Substitutions in an antibody Fv designed against a VapC family toxin

The target was a type II toxin-antitoxin system VapC family toxin from a Hydrogenedentes bacterium.

Target sequence: MRQVFADTSFYQALLNPADSWHSHAVHFSEQFSETIVTTEQVLTELGALMSRGHWRQVYVDLILELRADPLTRIVPAASEHFSRGFELFTKRPDKYWSITDCISFSIMHQMKIDTALTCDKHFEQAGFQNVLMD

Starting Fv, numbered sequentially along each chain: VH: EVQLVESGGGLVQPGGSLRLSCAASGFTISSYLMHWVRQAPGKGLEWVASIYAGNGVTSYADSVKGRFTISADTSKNTAYLQMNSLRAEDTAVYYCARADVSFDSDPNAFDYWGQGTLVTVSS VL: DIQMTQSPSSLSASVGDRVTITCRASQSILSLLAWYQQKPGKAPKLLIYSNSYLQSGVPSRFSGSRSGTDFTLTISSLQPEDFATYYCQQYVSLPFTFGQGTKVEIK

A model of the two together, with the target as the first chain:
């Protein structure tokens, strides 16, 4: 089964019509029929951005829909994911990869996912194919 | 107070061109997604085009893609719709509207609209 | 593209009546639905955004509710100034799309 990893910037592009990648994100969502993998760390980061006003309810609606979607897999938070991501973070002081990026890369390696839905160039630097920005 | 004032409508022959303007006051257009929405006589509302002047992103309905160009001049706080290769089915009242789409604020749908400007395309 | 199906296309009602208008989205739009009122010769006016939030200055007799992808505008006690055409609109993704409208006429 082919899987693609979605990071925070994919969901931001999807939900914001003024985002430069909005139309790409919408088109991908309409045509993609394989599994999208994301993490609780990604969704936590997204939730921090969507805490004000009516965006709070939009976030709640989104999470409920992702949980009900058979084509979305949400990897739960676990100490092992943080530890592996932190290990990568400490080994690459030459990169600007966030701790969230490093957790995502670690999970992608474990699950053998080589493609990402992202506006973040760091995924390409880490050796993953970017299917949103191509 | 927030105002949007459209101008530039009129009678034009098929194949002709027309440029609509939307002069904004009471807010800075670079902070909003600016839209053109049209309404043919006796018909419903149809979204036409959008621009976010903050990053230059534009979007168009399929029915106008390649013929219409939306733009903004932030120094004049004005959005524009250049309409080329006009057809009879483009006859409508054209409204300008704004929407706040920032996660930093509580964005609304189209909270302010102009009065509309009529475009008639006929022989 | 997301289709918005609005019903009824028209209705007749008397002052004081409770009026409901429904709008169905062809796919999920979360809670990102707006309702507009339009009087003849005038621009649309935003009544409700995010399904259930009243725009500033809109009377409390207007309310919005949702069940899944089915959305309802309710006017609890129709007033003379409420005779107009009403449109729903999704604003979750471009192209933004409107329902075809519901004309509310005096009986």
């Amino acid at each position: 089964m082919r899987q693609v990893f979605a990071d925070t910037s994919f969901y931001q592009a999807l939900l914001n019509p003024a985002d430069s990648w909005h139309s790409h994100a919408v088109h991908f969502s309409e045509q993609f029929s394989e599994t999208i993998v994301t993490t609780e760390q990604v969704l936590t980061e997204l939730g921090a951005l969507m805490s004000r006003g009516h965006w709070r309810q939009v976030y709640v609606d989104l999470i409920l829909e992702l949980r009900a979607d058979p084509l979305t897999r949400i990897v739960p938070a676990a100490s092992e994911h943080f530890s592996r991501g932190f290990e990568l973070f400490t080994k690459r002081p030459d990169k600007y990869w966030s701790i969230t990026d490093c957790i995502s890369f670690s999970i992608m390696h474990q699950m053998k996912i080589d493609t990402a839905l992202t506006c973040d160039k760091h995924f390409e630097q880490a050796g993953f194919q970017n299917v949103l920005m191509d | 107070e927030v105002q949007l004032v459209e101008s530039g409508g009129g009678l034009v022959q098929p194949g002709g061109s027309l440029r609509l303007s939307c002069a904004a006051s009471g807010f800075t257009i670079s902070s909003y997604l600016m839209h053109w929405v049209r309404q043919a006589p006796g018909k419903g509302l149809e979204w036409v085009a959008s621009i976010y002047a903050g990053n230059g992103v534009t979007s168009y309905a399929d029915s106008v893609k390649g013929r219409f160009t939306i733009s903004a001049d932030t120094s004049k706080n004005t959005a524009y719709l250049q309409m080329n290769s006009l057809r009879a089915e483009d006859t409508a009242v054209y409204y300008c509207a704004r929407a706040d789409v920032s996660f930093d604020s509580d964005p609304n749908a189209f909270d302010y609209w102009g009065q509309g400007t009529l475009v008639t395309v006929s022989s | 593209d997301i289709q918005m199906t609005q019903s009824p296309s028209s209705l007749s009602a008397s002052v004081g009546d409770r009026v409901t208008i429904t709008c169905r989205a062809s796919q999920s739009i979360l809670s990102l639905l707006a309702w507009y009122q339009q009087k003849p010769g005038k621009a649309p006016k935003l009544l409700i955004y995010s399904n259930s939030y009243l725009q500033s200055g809109v009377p409390s007799r207007f309310s919005g509710s949702r069940s899944g992808t089915d959305f309802t505008l309710t006017i609890s006690s129709l007033q003379p100034e409420d005779f107009a055409t009403y449109y729903c609109q999704q604003y979750v993704s471009l192209p933004f799309t409107f329902g075809q409208g519901t004309k509310v006429e005096i009986k």

All structures and binding effects described here, however plausible, were predicted rather than measured.

The first variant, VH D106Y with VL L30T, was strongly disfavored by the calculation relative to the starting design, which remained the reference. VH D106 had hydrogen-bonded to target H54, including its backbone, and VL L30 had rested against target D61 and E65. The variant could not be placed reliably on the target, so its own contacts were unknown.

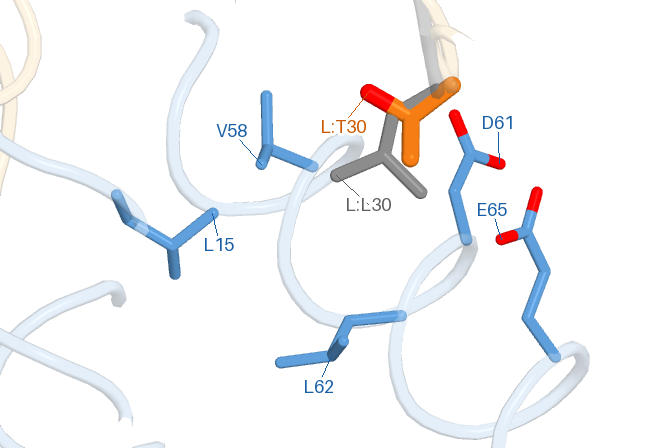
VL L30T overlaid on the reference pose near target D61 and E65, with the old side chain gray, the new one orange and target residues blue. These views use one predicted model apiece and draw its polar contacts as dashes; the text follows the consensus of the predictions, so the two can differ.

VH V101F with VL V92I was favored and became the reference. At VH 101, in CDR-H3, valine had touched target P17, whereas the larger phenylalanine reached both N16 and P17. Nearby, VH F103 gained contact with target L15, and VH S105 added hydrogen bonds to target H54 and W55. VL 92 only grazed target L14 and H22 before and after, making the aromatic ring the likelier contributor, although it was not tested alone.

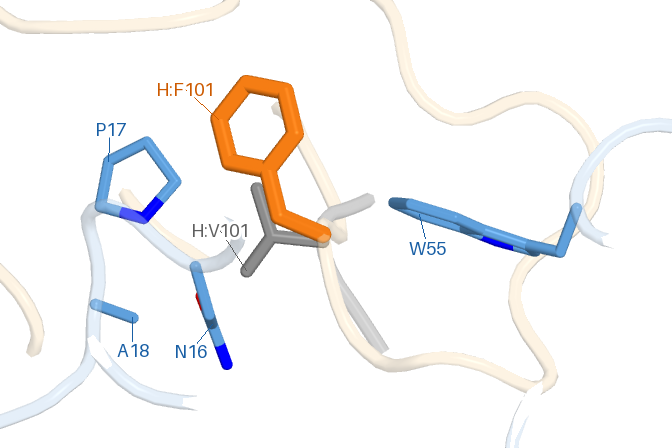
VH V101F beside target N16, P17, A18 and W55.

Combining VH N55D with VL S28R, Y49A and Y53H was heavily disfavored, and no dependable binding mode emerged. VH N55 had hydrogen-bonded to target S20 and the A18 backbone, and VL S28 to target E65, while both VL tyrosines had lain against target H54. Shrinking the aromatic surface around that histidine may have contributed.

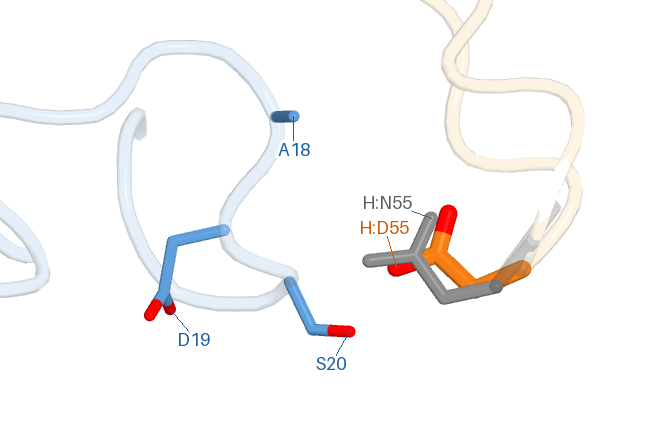
VH N55D superimposed on the reference pose, with target A18, D19 and S20.

The pair VH S31D and F103W was favored by the calculation and carried forward. VH 31 made no persistent target contact in either form. At VH 103, tryptophan kept the phenylalanine's contacts with target Q12, L49, M50 and W55, and exchanged L15 and L46 for N16. VH F101 gained contact with target W55 and a backbone hydrogen bond to N16, and VH D106 bonded to the target H54 backbone, although VH S105 lost its recently added bonds and VH N108 left target H54. The broader indole plausibly suited this largely hydrophobic patch, but an indirect effect of the aspartate was not excluded.

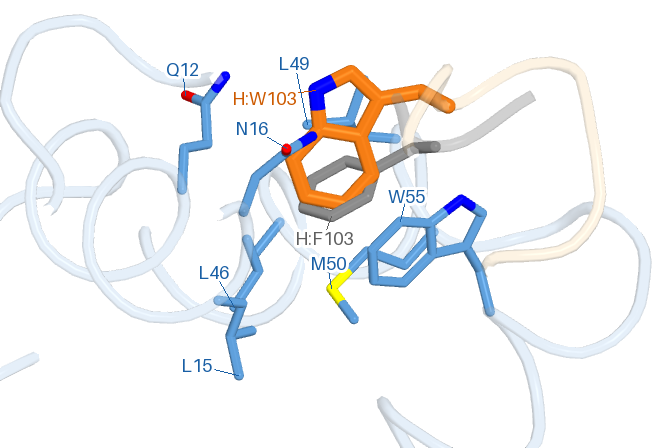
VH F103W among target Q12, N16, L49, M50 and W55.

A variant carrying VH P107L and VL S28Y, Y49P and Y53R was strongly disfavored. In the reference, VH P107 lay against target H54 and W55, both VL tyrosines also met H54, and VL S28 hydrogen-bonded to target E65. No reliable complex was obtained. Because proline restricts the backbone, removing one and introducing another could have reshaped the surface that received target H54.

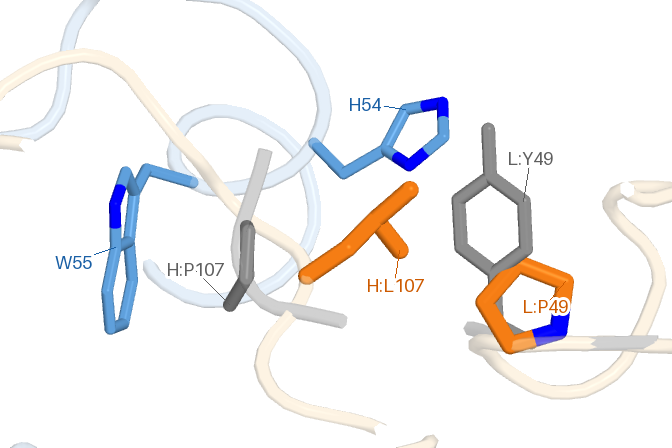
VH P107L and VL Y49P overlaid on the reference pose at target H54 and W55.

VL S31T with S93Y was neither favored nor disfavored, and the reference was retained. Threonine at VL 31 only brushed target Q57, V58 and D61, as serine had. VL Y93 reached target L14 and V26, where serine had made little contact, and VL I92 and VH F101 also gained interactions. However, VL L30 lost target L62 and VL L94 lost target P17, so gains and losses may have cancelled.

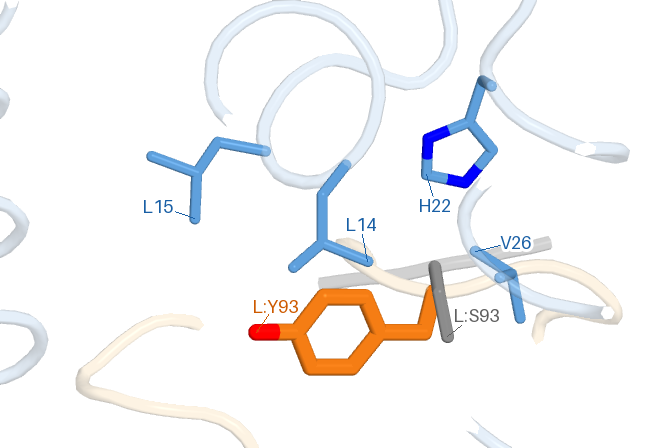
VL S93Y beside target L14, L15, H22 and V26.

VH V57W, F101W and P107N, together with VL L30F, were disfavored by a wide margin. VH V57 had contacted target S20, VH F101 and P107 had both met target W55, and VL L30 had lain along target D61, L62 and E65. Larger aromatic groups at already occupied sites may have crowded the interface, but the variant's placement was too uncertain to show this.

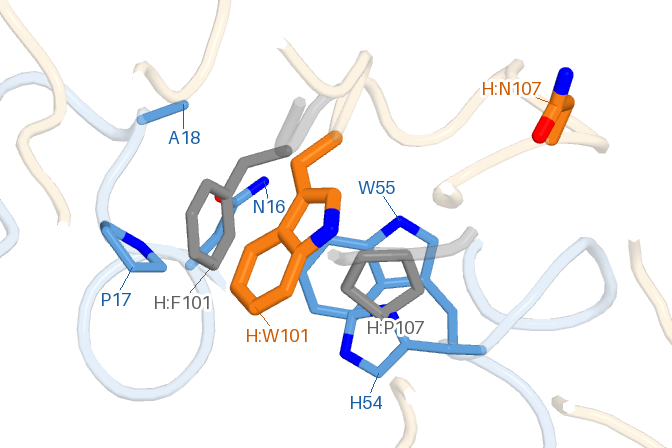
VH F101W and P107N with target N16, P17, H54 and W55.

For VL L30H with I92F, the calculation strongly disfavored the variant. Histidine at VL 30 kept target L62, reached L15 and hydrogen-bonded to E65, but gave up the leucine's contact with D61. VL 92 remained marginal to the interface. Elsewhere, VH S105 and VL D1 lost backbone hydrogen bonds to target W55 and E30, respectively, and VH D106 lost its packing against target H54. The new polar contact apparently did not compensate.

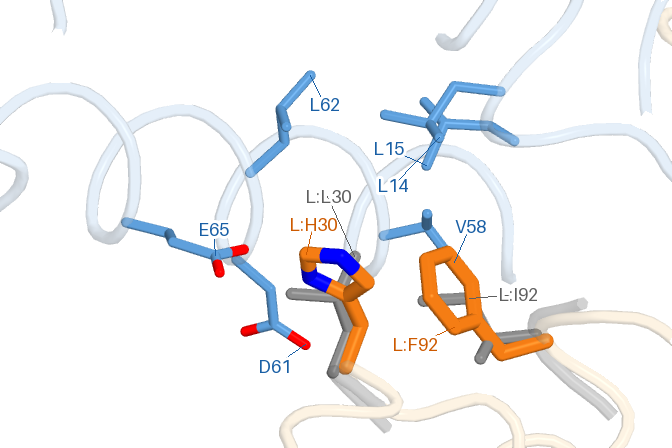
VL L30H and I92F near target L14, L15, D61, L62 and E65.

The set VH S105Y and D106N with VL L30M and F96I was heavily disfavored and gave no trustworthy pose. VH S105 and D106 had hydrogen-bonded to target W55 and H54, respectively, VL L30 had met the helix bearing target D61, and VL F96 had covered target P17. Even fairly conservative substitutions alter charge or shape, and here they could have disturbed several patches at once.

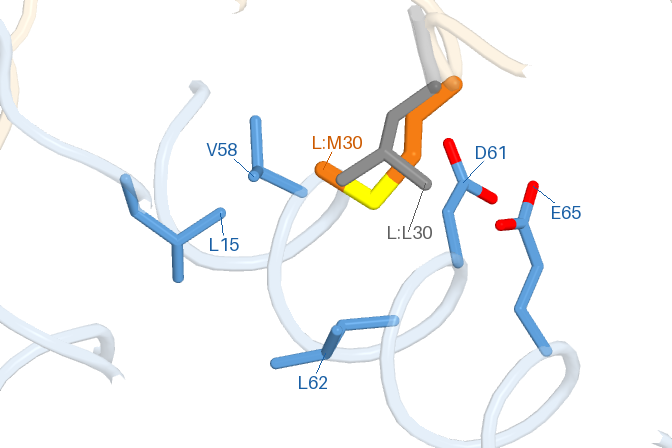
VL L30M placed on the reference pose, with target D61, L62 and E65.

Introducing VH N55F, W103L and D106H with VL L30V gave a strongly disfavored variant whose contacts could not be assigned. Phenylalanine lacked the amide with which VH N55 could bond to target A18 and S20, and leucine offered less surface than VH W103 to target L49, M50 and W55. The binder's partners for target H54 and D61 changed too, so no single cause was identifiable.

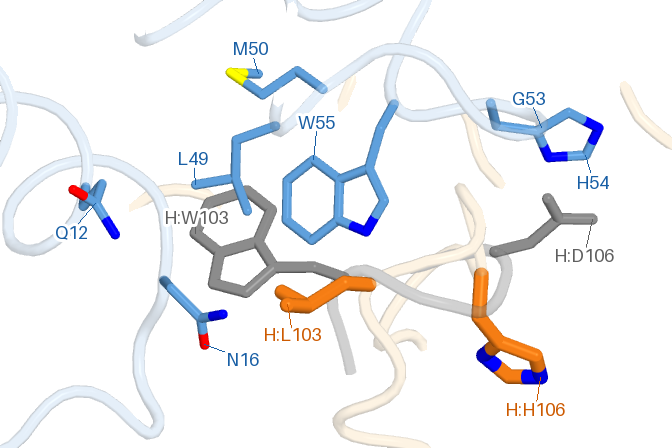
VH W103L and D106H overlaid on the reference pose near target L49, M50, H54 and W55.

VH L33Y and N55D, combined with VL S50E and Y91R, were sharply disfavored by the calculation. VH L33 had rested on target P17 and A18, VH N55 had bonded to target A18 and S20, VL S50 had bonded to target H54, and VL Y91 had skimmed target P17. No credible complex resulted. One possible reason was the cost of removing water from new charges at the interface.

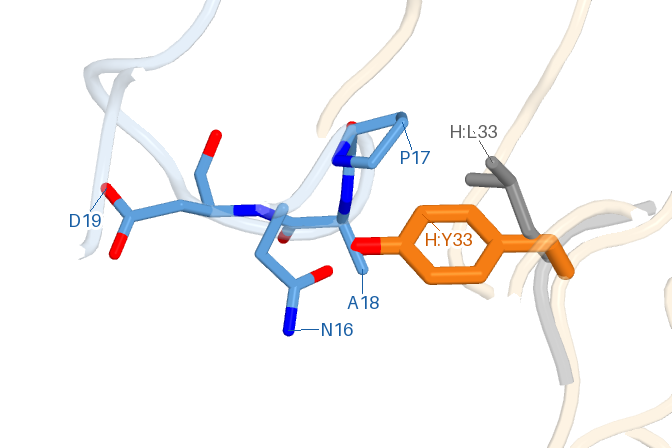
VH L33Y superimposed on the reference pose beside target N16, P17, A18 and D19.

VH P107R with VL L30H was strongly disfavored, leaving the binding mode unresolved. A long, charged side chain replaced the compact proline that had met target H54 and W55, and a polar ring replaced the leucine on target D61, L62 and E65. Either substitution could have spoiled close nonpolar packing.

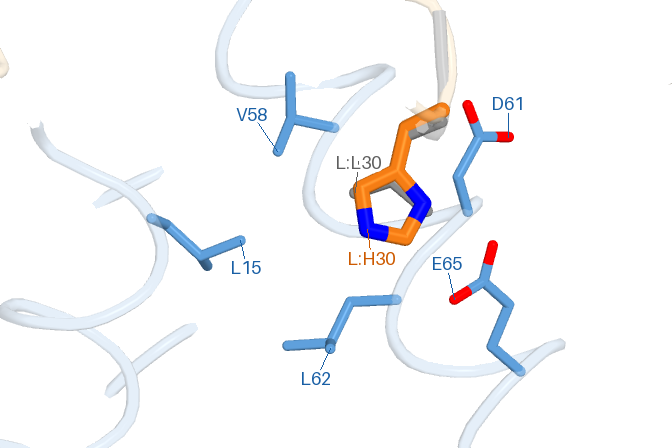
VL L30H with target L15, V58, D61, L62 and E65.

Pairing VH L33V with D104W was disfavored by a large margin. The shorter valine kept target A18 but no longer reached P17, and VH F101 lost contact with target W55. VH 104 hardly touched target R52 as either aspartate or tryptophan. Thinner packing and a large ring left without a partner may both have mattered, although these modest contact changes did not fully explain the size of the effect.

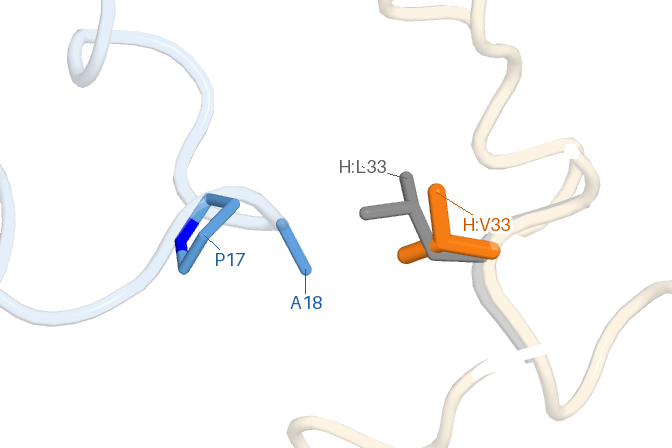
VH L33V beside target P17 and A18.

VH V57A with VL I29V, S31T and S93Y was favored by the calculation and became the reference. Alanine at VH 57 loosened the valine's contact with target S20, and VL 29 had no lasting target contact before or after. VL T31 now settled against target Q57, VL Y93 covered target L14 and V26, and VL I92 gained packing against target L15 and a backbone hydrogen bond to H22. VL L30 and L94 again lost target L62 and P17, respectively. Since VL S31T and S93Y had been neutral as a pair, the gain appeared to require VH V57A, VL I29V or both, possibly acting with that pair; the contacts did not make clear how.

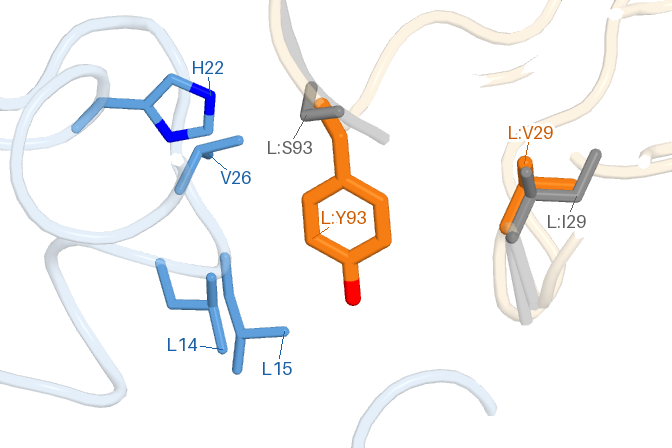
VL S93Y and I29V with target L14, L15, H22 and V26.

The variant with VH D106T and VL T31W was strongly disfavored. Threonine preserved the aspartate's packing against target H54 and its bond to that residue's backbone. Tryptophan kept target Q57 and added packing and a backbone hydrogen bond to D61. The contacts therefore did not account for the result, though the lost negative charge and the added bulk were both candidates.

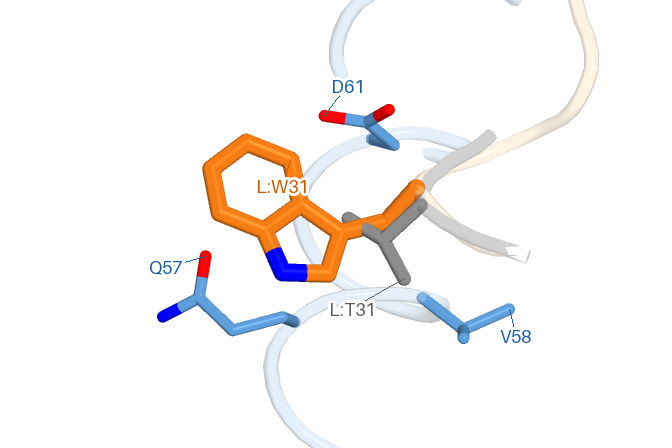
VL T31W beside target Q57, V58 and D61.

VH N55Q with F101V was heavily disfavored by the calculation. Glutamine, one methylene longer than asparagine, lost the hydrogen bonds to target A18 and S20. Valine kept the backbone bond to target N16 but touched A18 in place of N16, P17 and W55, and VL S50 lost its bond to target H54. This suggested that amide reach, aromatic coverage or both were important.

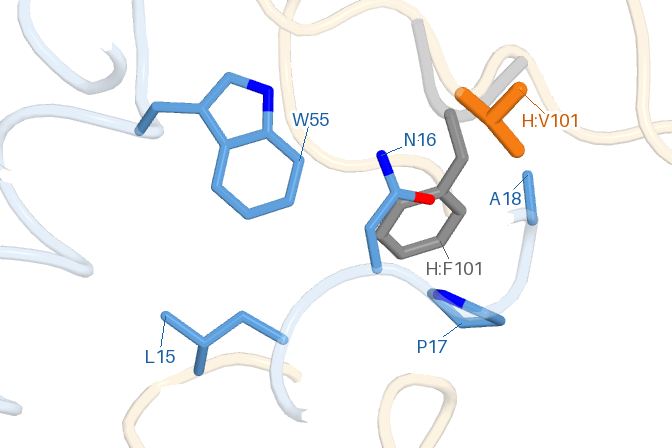
VH F101V among target N16, P17, A18 and W55.

Together, VH S102I and VL L30H, T31P and S50Y were strongly disfavored and yielded no reliable placement. The VH S102 backbone had bonded to target W55, VL L30 and T31 had contacted target D61 and Q57, and VL S50 had bonded to target H54. Bulky replacements for the serines, or a proline in CDR-L1, may have distorted this arrangement.

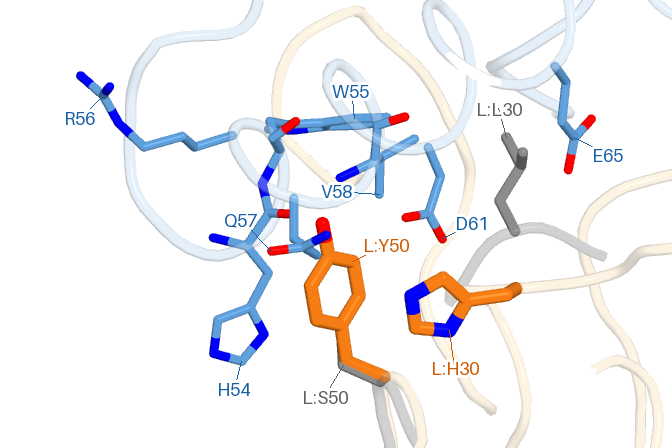
VL L30H and S50Y overlaid on the reference pose near target H54, Q57, D61 and E65.

The best design overall carried VH S31D, V57A, V101F and F103W with VL I29V, S31T, V92I and S93Y. It was strongly favored over the starting design, and its interface was predicted with confidence.

Final sequences: VH: EVQLVESGGGLVQPGGSLRLSCAASGFTISDYLMHWVRQAPGKGLEWVASIYAGNGATSYADSVKGRFTISADTSKNTAYLQMNSLRAEDTAVYYCARADFSWDSDPNAFDYWGQGTLVTVSS VL: DIQMTQSPSSLSASVGDRVTITCRASQSVLTLLAWYQQKPGKAPKLLIYSNSYLQSGVPSRFSGSRSGTDFTLTISSLQPEDFATYYCQQYIYLPFTFGQGTKVEIK

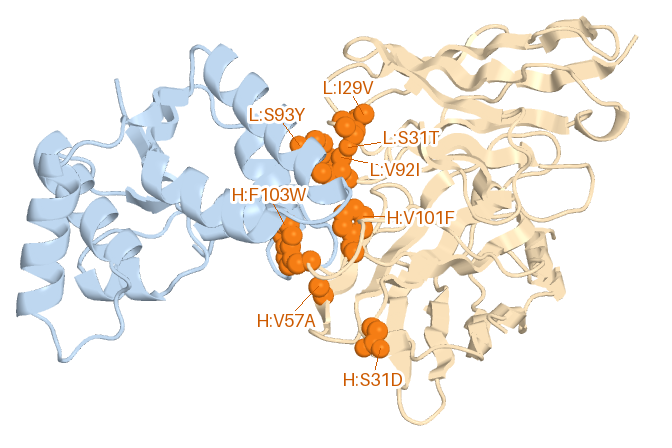
The whole final complex, with the target pale blue, the binder pale orange and side chains that differ from the start as orange spheres.

Overall, the predictions favored an aromatic CDR-H3, with phenylalanine at VH 101 over target N16, P17 and W55, and tryptophan at VH 103 against target L49, M50 and W55. Backbone hydrogen bonds from VH S102 and S105 also held target W55, while target H54 was surrounded by VH D106 and P107, the small polar VL S50, and VL Y49 and Y53. The target loop from P17 to S20 was best served by hydrophobic or aromatic side chains at VH 33, VH 52 and VL 96, and a short amide at VH 55. Along the target helices, the preferred design placed VL L30 and a salt bridge from VL R66 at D61, VL S28 at E65, VL I92 and L94 at H22, and VL Y93 at L14 and V26.

The predictions argued against replacing VH L33, N55, D106 or P107, or VL L30, against altering the VL residues around target H54, and against shrinking the CDR-H3 aromatics. These substitutions always came in combination, so the case against any one remained an inference. Added contacts alone did not ensure better predicted binding.